A binder for this site on a topoisomerase from Bacilli has to cover exposed hydrophobic side chains on a helical surface while accommodating the hydroxyl groups and charged residues among and around them.

Target sequence: MTDEKFTKDQNIMFNTLYAIDVNQVSEKKNKLTYLSWAWAWAEVSKRSSSISYEIERNKETGLPYLYDEKTGYMVFTKVTIEGVTHEMWLPVMDSSNKAMRADSYTYKVKEYKDKKWTGGYEDRHVEGATMFDINKTIMRCLVKNLAMFGLGLYIFAGEDMPEDVSMLELASERSKTIFLNTIKVIAEENNTEYEKALELLTDTAKITADDFKWTKGDLGLLKRGVSWLKEQLVINQKENEADAK

Starting minibinder, 65 residues: MSDFEKALMRFMKLVTKYANRPLTKKEKKELRKARKELEKEMAKADGNGSENIDWLMDQFGIDLD

Folding the sequences together gives this model.
């Protein structure tokens, strides 16, 4: 593989992963955005010829972290996708973004009443870290590691949704024909009219039913919704059968 | 029917027949041949045919590896 071809393939992979809309599968908790490890791993794995990860372990203990009494716990991961390796690290923190240590500790914060400082302080508590906290941090570290390859990166950078100029182009007629015939077969397999199945998908996606107007981006979104469509068609069949009884 | 439509119909028939089950070497060879014919027709009008065909196969649980 030439250096030019290798670089071009890497750019295509990054742009493909970056364009995936992860907002529907992400959560926001305590000012932090979370993306499911299982979902992220599955999405990248489906789109790569090879993927592997490594969790760095202490050479003496085999434990999957480094620990320092003053700075707390640190986890390190590596992800390799099609010959490219990125490393990531994260500190182990509690829900208030305080570094966790082996033992619990307290710290002081200003005490407020009616949104005004009382002049006094109250104690806040940080639990000692457990292997559950370590594992959770490792999983989050792997998600950020995958983001270095493009997946969900805009969530961490504060972006809502990437715009790709090529995605504004109209979808090709042959690409649309493959998609529409796939929907037709899926509808037939689920005893549902083709037009009903298609409209359920387009209405849910908030995309026009007029396929002449579909952009490449529109088609991409519709294609991602087919798994959801299959599930809905199965549910609707079961509800119809239960109602008839 | 156009050559594209014929190639797509042939491929869809095989994909539906072989959906969601393990495939023999003979069945995989048959699908690979039909895929190549469809890719050829896609390329005459659209440069990203492989991606669309991969997506289609995924919808029916087809794994040629």
């Amino acid at each position: 593989m030439t250096d030019e071809k290798f670089t071009k393939d890497q750019n295509i992979m990054f742009n493909t992963l970056y364009a995936i809309d992860v907002n529907q599968v992400s959560e926001k908790k305590n000012k932090l955005t979370y993306l499911s490890w299982a979902w992220a791993w599955a999405e990248v794995s489906k789109r790569s010829s090879s993927i592997s990860y490594e969790i760095e372990r202490n050479k003496e203990t085999g434990l999957p972290y480094l620990y320092d009494e003053k700075t707390g716990y640190m986890v390190f991961t590596k992800v390799t996708i099609e010959g490219v390796t990125h490393e990531m690290w994260l500190p182990v923190m509690d829900s208030s973004n305080k570094a966790m240590r082996a033992d619990s500790y307290t710290y002081k914060v200003k005490e407020y009443k009616d949104k005004k400082w009382t002049g006094g302080y109250e104690d806040r508590h940080v639990e000692g870290a457990t292997m559950f906290d370590i594992n959770k941090t490792i999983m989050r570290c792997l998600v950020k590691n995958l983001a270095m390859f493009g997946l969900g990166l805009y969530i961490f950078a504060g972006e809502d949704m990437p715009e790709d100029v090529s995605m504004l182009e109209l979808a090709s007629e042959r690409s649309k024909t493959i998609f529409l015939n796939t929907i037709k077969v899926i509808a037939e397999e689920n005893n549902t009219e083709y037009e009903k199945a298609l409209e359920l998908l387009t209405d849910t996606a908030k995309i026009t039913a007029d396929d002449f107007k579909w952009t490449k981006g529109d088609l991409g979104l519709l294609k991602r919704g087919v798994s959801w469509l299959k599930e809905q068609l199965v549910i609707n069949q079961k509800e119809n059968e239960a109602d008839a009884k | 029917m156009s050559d594209f439509e014929k190639a797509l119909m042939r491929f869809m028939k095989l994909v539906t027949k072989y959906a969601n089950r393990p495939l023999t070497k003979k069945e995989k060879k048959e699908l690979r041949k039909a895929r190549k014919e469809l890719e050829k027709e896609m390329a005459k009008a659209d440069g990203n045919g492989s991606e669309n065909i991969d997506w289609l196969m995924d919808q029916f649980g087809i794994d040629l590896d």

All structures and outcomes here come from computational prediction and assessment of the interface, and none is measured. Residues numbered up to 65 are the binder's, and those above 100 are the target's.

At the start, binder helix 1 lays F4, L8 and M12 along the target helix from R174 to V185. Helix 2 and the following loop meet the region from S172 to I178, while helix 3 reaches across to K223, V226 and K230. Each round mutates the best design so far, called the template.

Round 1 makes L8F in helix 1, where leucine rests against T177, I178 and N181. Incorporating L8F is predicted to reduce affinity. Phenylalanine reaches the same residues, so contacts alone do not explain the loss; a flat ring may fit less well than a branched chain. L8 stays.

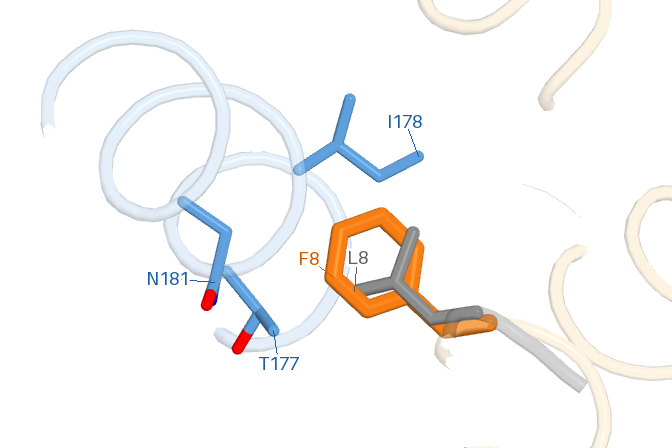
L8F beside target T177, I178 and N181, with the old side chain gray, the new one orange and target residues blue. The close-ups each come from a single predicted structure, whose polar contacts are dashed; the text goes by what most predictions agree on, which may be fewer bonds.

Round 2 tries M12L+D65N. M12 in helix 1 touches V185, and the terminal D65 has no lasting target contact. Following these mutations, the binder is expected to bind about as tightly as the template. L12 and M9 gain contact with N181, and F4 and N52 with I178, but D46 loses its hydrogen bond to S175. These changes may offset each other, and neither mutation is kept.

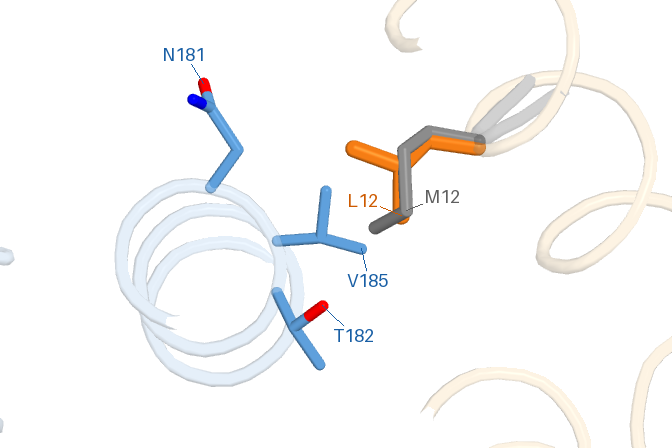
M12L near target N181, T182 and V185, with the old binder laid onto the new pose.

Round 3 combines F4N+M42S+A45S+I53E. F4, M42 in helix 2 and A45 in the loop all lean on R174, with F4 also touching T177 and M42 touching I178. I53 in helix 3 has no regular target partner. This set is expected to weaken the complex greatly and is dropped. No reliable binding arrangement emerges. Small polar groups probably remove the nonpolar cover over I178 and the stem of R174, though no single mutation can be blamed.

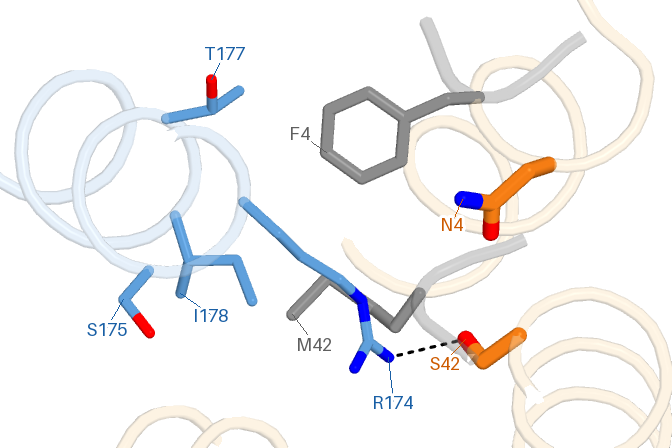
M42S and F4N with target R174, S175, T177 and I178.

Round 4 tests T16Y+E41Q. T16 in helix 1 grazes V185 and E189, while E41 in helix 2 hydrogen-bonds to R174 through its backbone. The predicted interaction suffers badly, and the template stands. The variant cannot be placed with confidence. Tyrosine may crowd the interface edge, or neutralizing E41 may remove an attraction to R174.

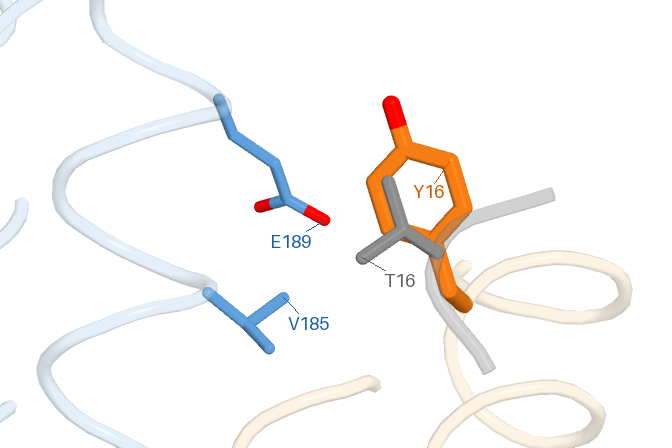
T16Y with target V185 and E189.

Round 5 makes F11M at a helix 1 position with no consistent target contact. The variant shows a predicted affinity loss and is set aside. Methionine also stays clear of the target, but the binder shifts and the D46 hydrogen bond to S175 disappears. With its present neighbors, F11 may support the binder's internal packing.

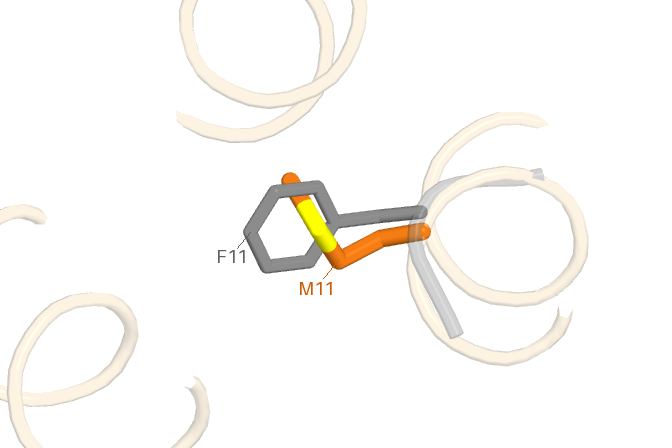
F11M, with no target residue near enough to draw.

Round 6 pairs F4Y+N52S. F4 lies against R174 and T177, and N52 in helix 3 touches S175 and hydrogen-bonds to it and K223. Incorporating both is predicted to leave affinity about the same, so neither is retained. Y4 keeps the ring's contacts and adds a hydrogen bond to the R174 backbone, S52 preserves both hydrogen bonds, and L56 reaches T182. Each replacement seems to conserve the chemistry that matters.

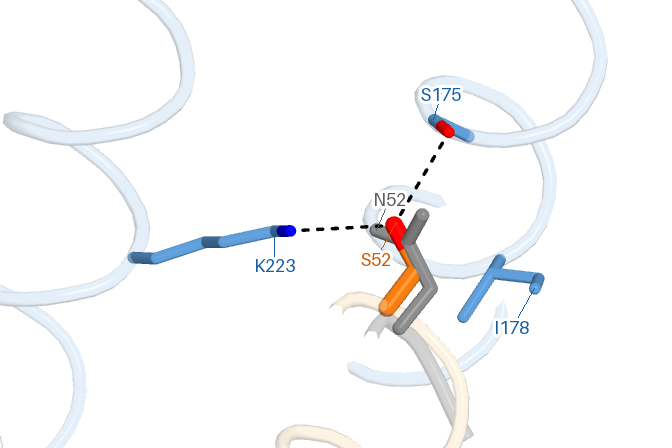
N52S with target S175, I178 and K223.

Round 7 tries E41R+I53L, changing the glutamate whose backbone bonds to R174 and an isoleucine without steady target contact. Following these mutations, the binder is predicted to bind far less tightly, and the template is unchanged. Its placement becomes uncertain. Repulsion between R41 and the target's R174 is plausible and would fit round 4, although neither round isolates position 41.

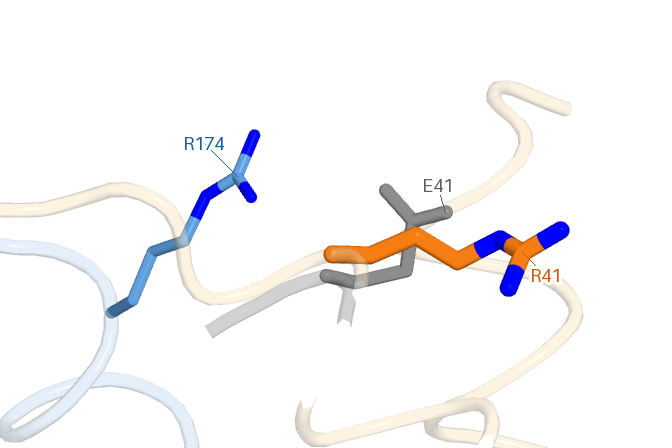
E41R near target R174, with the variant laid onto the earlier design's pose.

Round 8 introduces M12Q+K44D+N52Y+W55Y. M12 touches V185, K44 in helix 2 skims R174, and N52 bonds to S175 and K223. W55 in helix 3 sits among F179, T182, K223 and V226 and hydrogen-bonds to the K223 backbone. The combination is expected to weaken the complex severely and is discarded. No dependable contacts can be assigned. Tyrosine may be too bulky at 52 and unable to reproduce the indole's fit at 55, but the four effects cannot be separated.

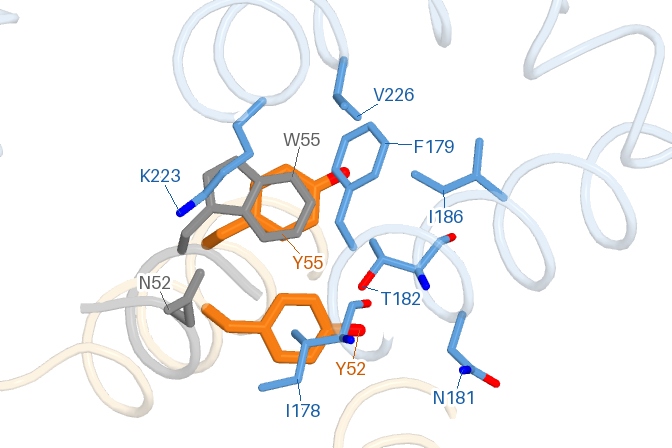
W55Y and N52Y laid onto the earlier design's pose, near target residues including I178, F179, T182, K223 and V226.

Round 9 makes M42Q, where methionine covers R174 and I178. The modelled interaction suffers, so M42 remains. Glutamine keeps both contacts and adds a hydrogen bond to S175, while F4 gains I178. The extra bond probably fails to repay the cost of stripping water from an amide beside a hydrophobic residue.

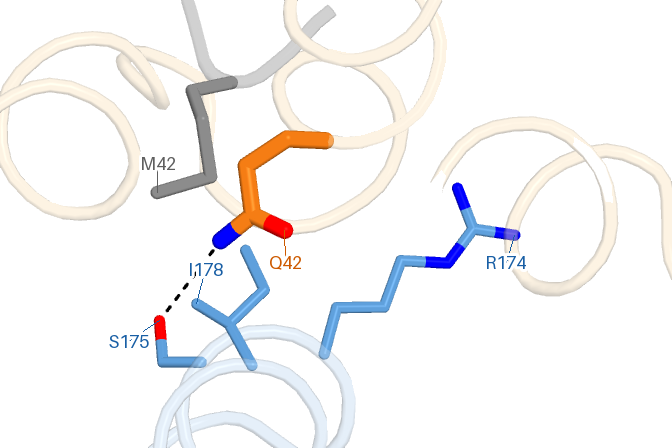
M42Q with target R174, S175 and I178.

Round 10 tests N52D+D58E in helix 3. N52 hydrogen-bonds to S175 and K223, whereas D58 has no stable target partner. The variant shows a predicted affinity gain and becomes the template. D52 keeps the S175 bond, touches I178 and forms a salt bridge with K223, while E58 remains unengaged. Pairing a compact carboxylate with the lysine is the likely benefit, though D58E may contribute.

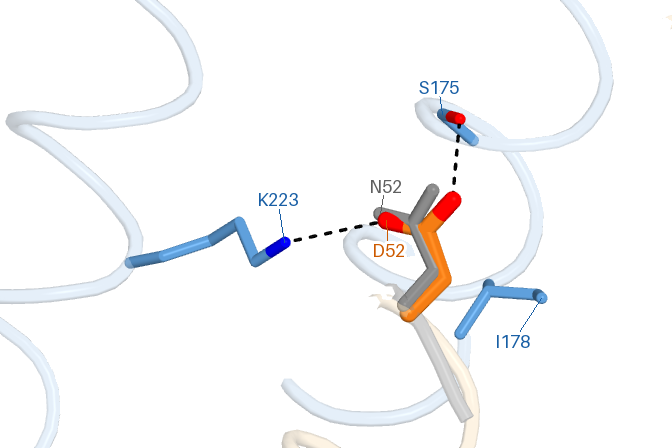
N52D with target S175, I178 and K223.

Round 11 tries D46Q+D52Y. In this template, loop residue D46 hydrogen-bonds to S172, and D52 engages S175, I178 and K223. Incorporating the pair is predicted to reduce affinity sharply, so both aspartates stay. The model finds no convincing bound position. Tyrosine cannot supply the salt bridge and may crowd the site, as suspected in round 8; losing the loop's charge could also matter.

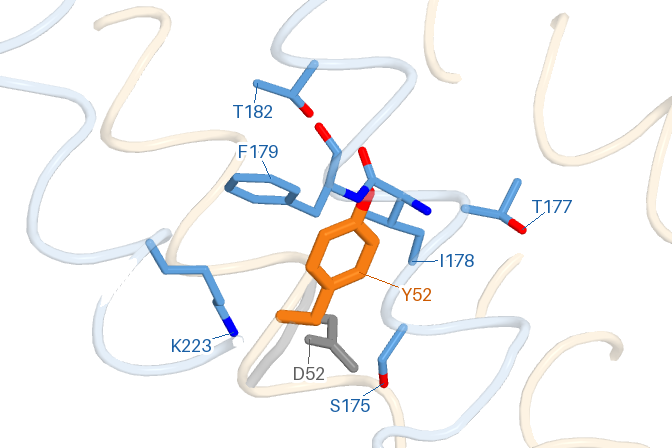
D52Y laid onto the earlier design's pose, near target residues including S175, I178, F179 and K223.

Round 12 makes M12L alone, replacing the methionine against V185. Following this mutation, the binder is expected to bind about as tightly as the template, which keeps M12. L12 touches N181 and V185, F4 gains I178, and M9 gains N181. Either nonpolar side chain appears adequate, and the added contacts bring no clear benefit.

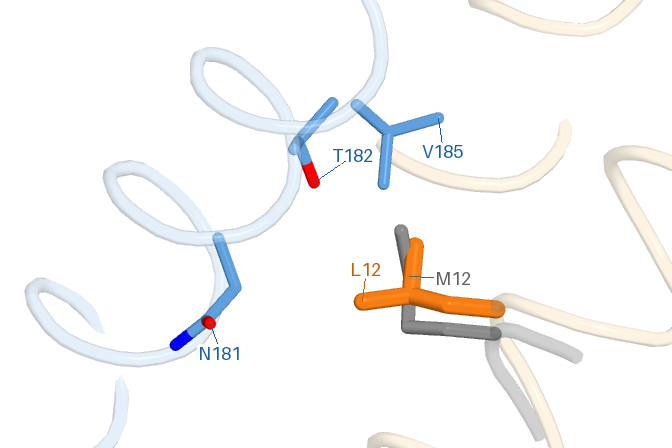
M12L with target N181, T182 and V185.

Round 13 makes A45G in the loop, where alanine rests on R174. A45G is expected to strengthen the complex and is carried forward. Glycine only brushes R174, but neighboring D46 now settles against S172. Greater backbone freedom may let the loop seat itself better.

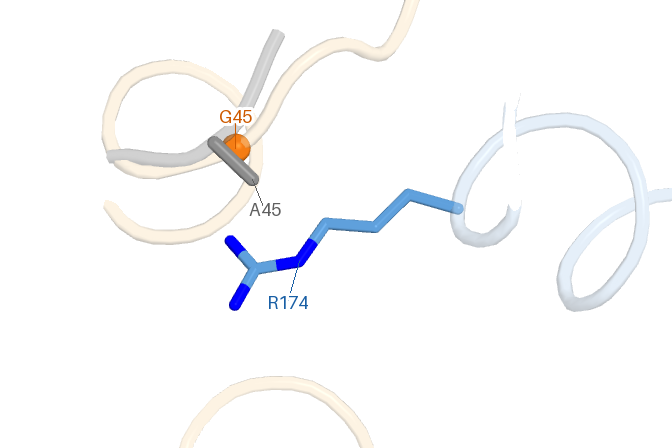
A45G near target R174, with the old binder laid onto the new pose.

Round 14 tests E27K at a helix 2 position without persistent target contact. The predicted interaction is essentially unaffected, and E27 stays. Lysine finds no partner either, which probably explains why the charge reversal matters so little.

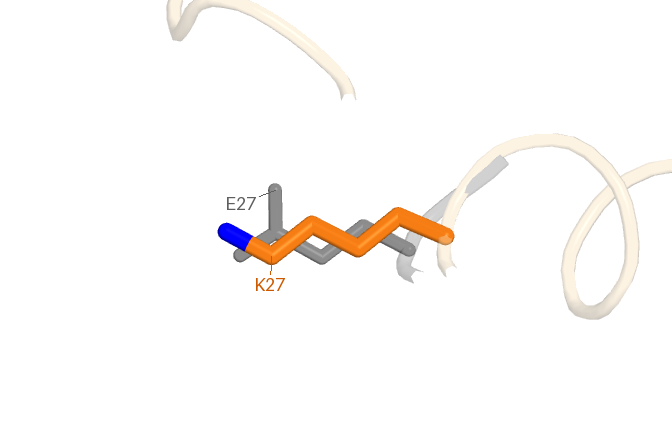
E27K, with no target residue within drawing range.

Round 15 combines F11M+M12L+V15A+M57L. M12 touches V185, while F11 and V15 in helix 1 and M57 in helix 3 lack steady target contacts. This variant gives a predicted affinity gain, and all four mutations enter the template. L12 spans N181, T182 and V185, and the other three remain off the target. F4 gains I178 and M9 gains N181, while T16 loses V185 and F60 loses I186. Since F11M alone is unfavorable and M12L alone neutral in earlier templates, joint repacking of the binder is a plausible explanation, but V15A and M57L are never tested separately.

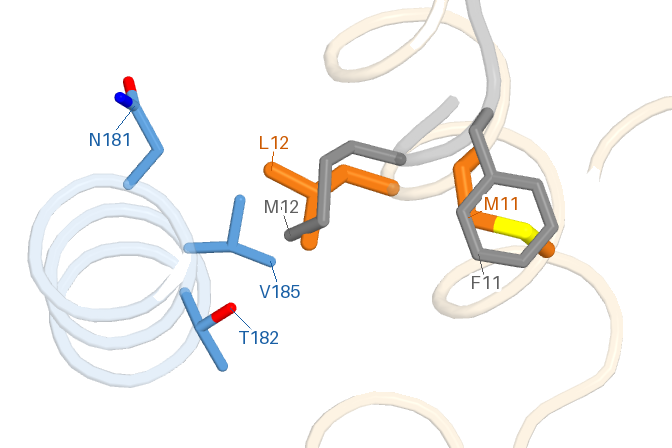
M12L and F11M with target N181, T182 and V185.

Round 16 introduces M9N+R10E+L12M+Q59E. In helix 1, M9 touches N181, R10 has no regular target partner, and L12 covers N181, T182 and V185. Q59 in helix 3 lies against T182 and V226, with its backbone hydrogen-bonded to K230. Incorporating the set is predicted to reduce affinity, and it is not adopted. E59 adds a salt bridge to K230 but leaves T182. Positions 9 and 12 lose N181, and F4 and L56 lose I178. The lost packing seems to outweigh the new charge pair.

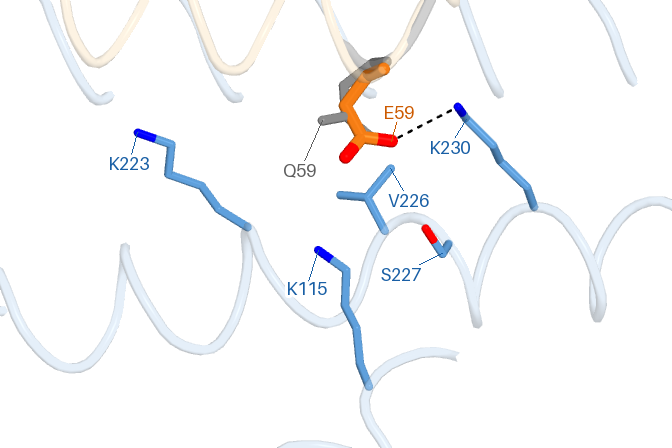
Q59E near target K115, K223, V226, S227 and K230, with the old binder laid onto the new pose.

The best design overall comes from round 15 and carries F11M+M12L+V15A+A45G+N52D+M57L+D58E. It is predicted to bind far better than the starting design, with a confidently modelled interface.

Final sequence: MSDFEKALMRMLKLATKYANRPLTKKEKKELRKARKELEKEMAKGDGNGSEDIDWLLEQFGIDLD

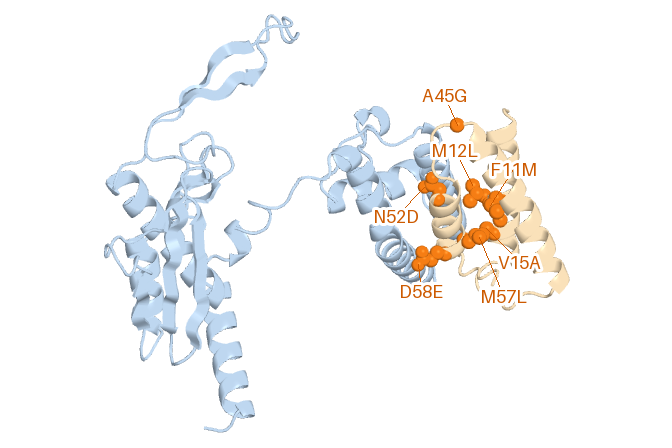
The final complex, with the target pale blue, the binder pale orange and side chains that differ from the start as orange spheres.

The predictions favor a nonpolar binder face along the target helix from R174 to V185: an aromatic ring at 4, leucine at 8, leucine or methionine at 12, and methionine at 42, supported by M9, L56 and F60. W55 and Q59 extend that face toward V226. At the polar end, they favor a compact acid at 52 for S175 and K223, and glycine at 45. Keeping the acids at 41 and 46 also looks prudent, although that evidence comes only from combined mutations. M11, A15 and L57 are best carried together with L12.

The predictions disfavor phenylalanine at 8, polar replacements at 42, and combinations that put tyrosine at 16, 52 or 55. They also argue against giving up hydrophobic packing for an extra hydrogen bond or salt bridge.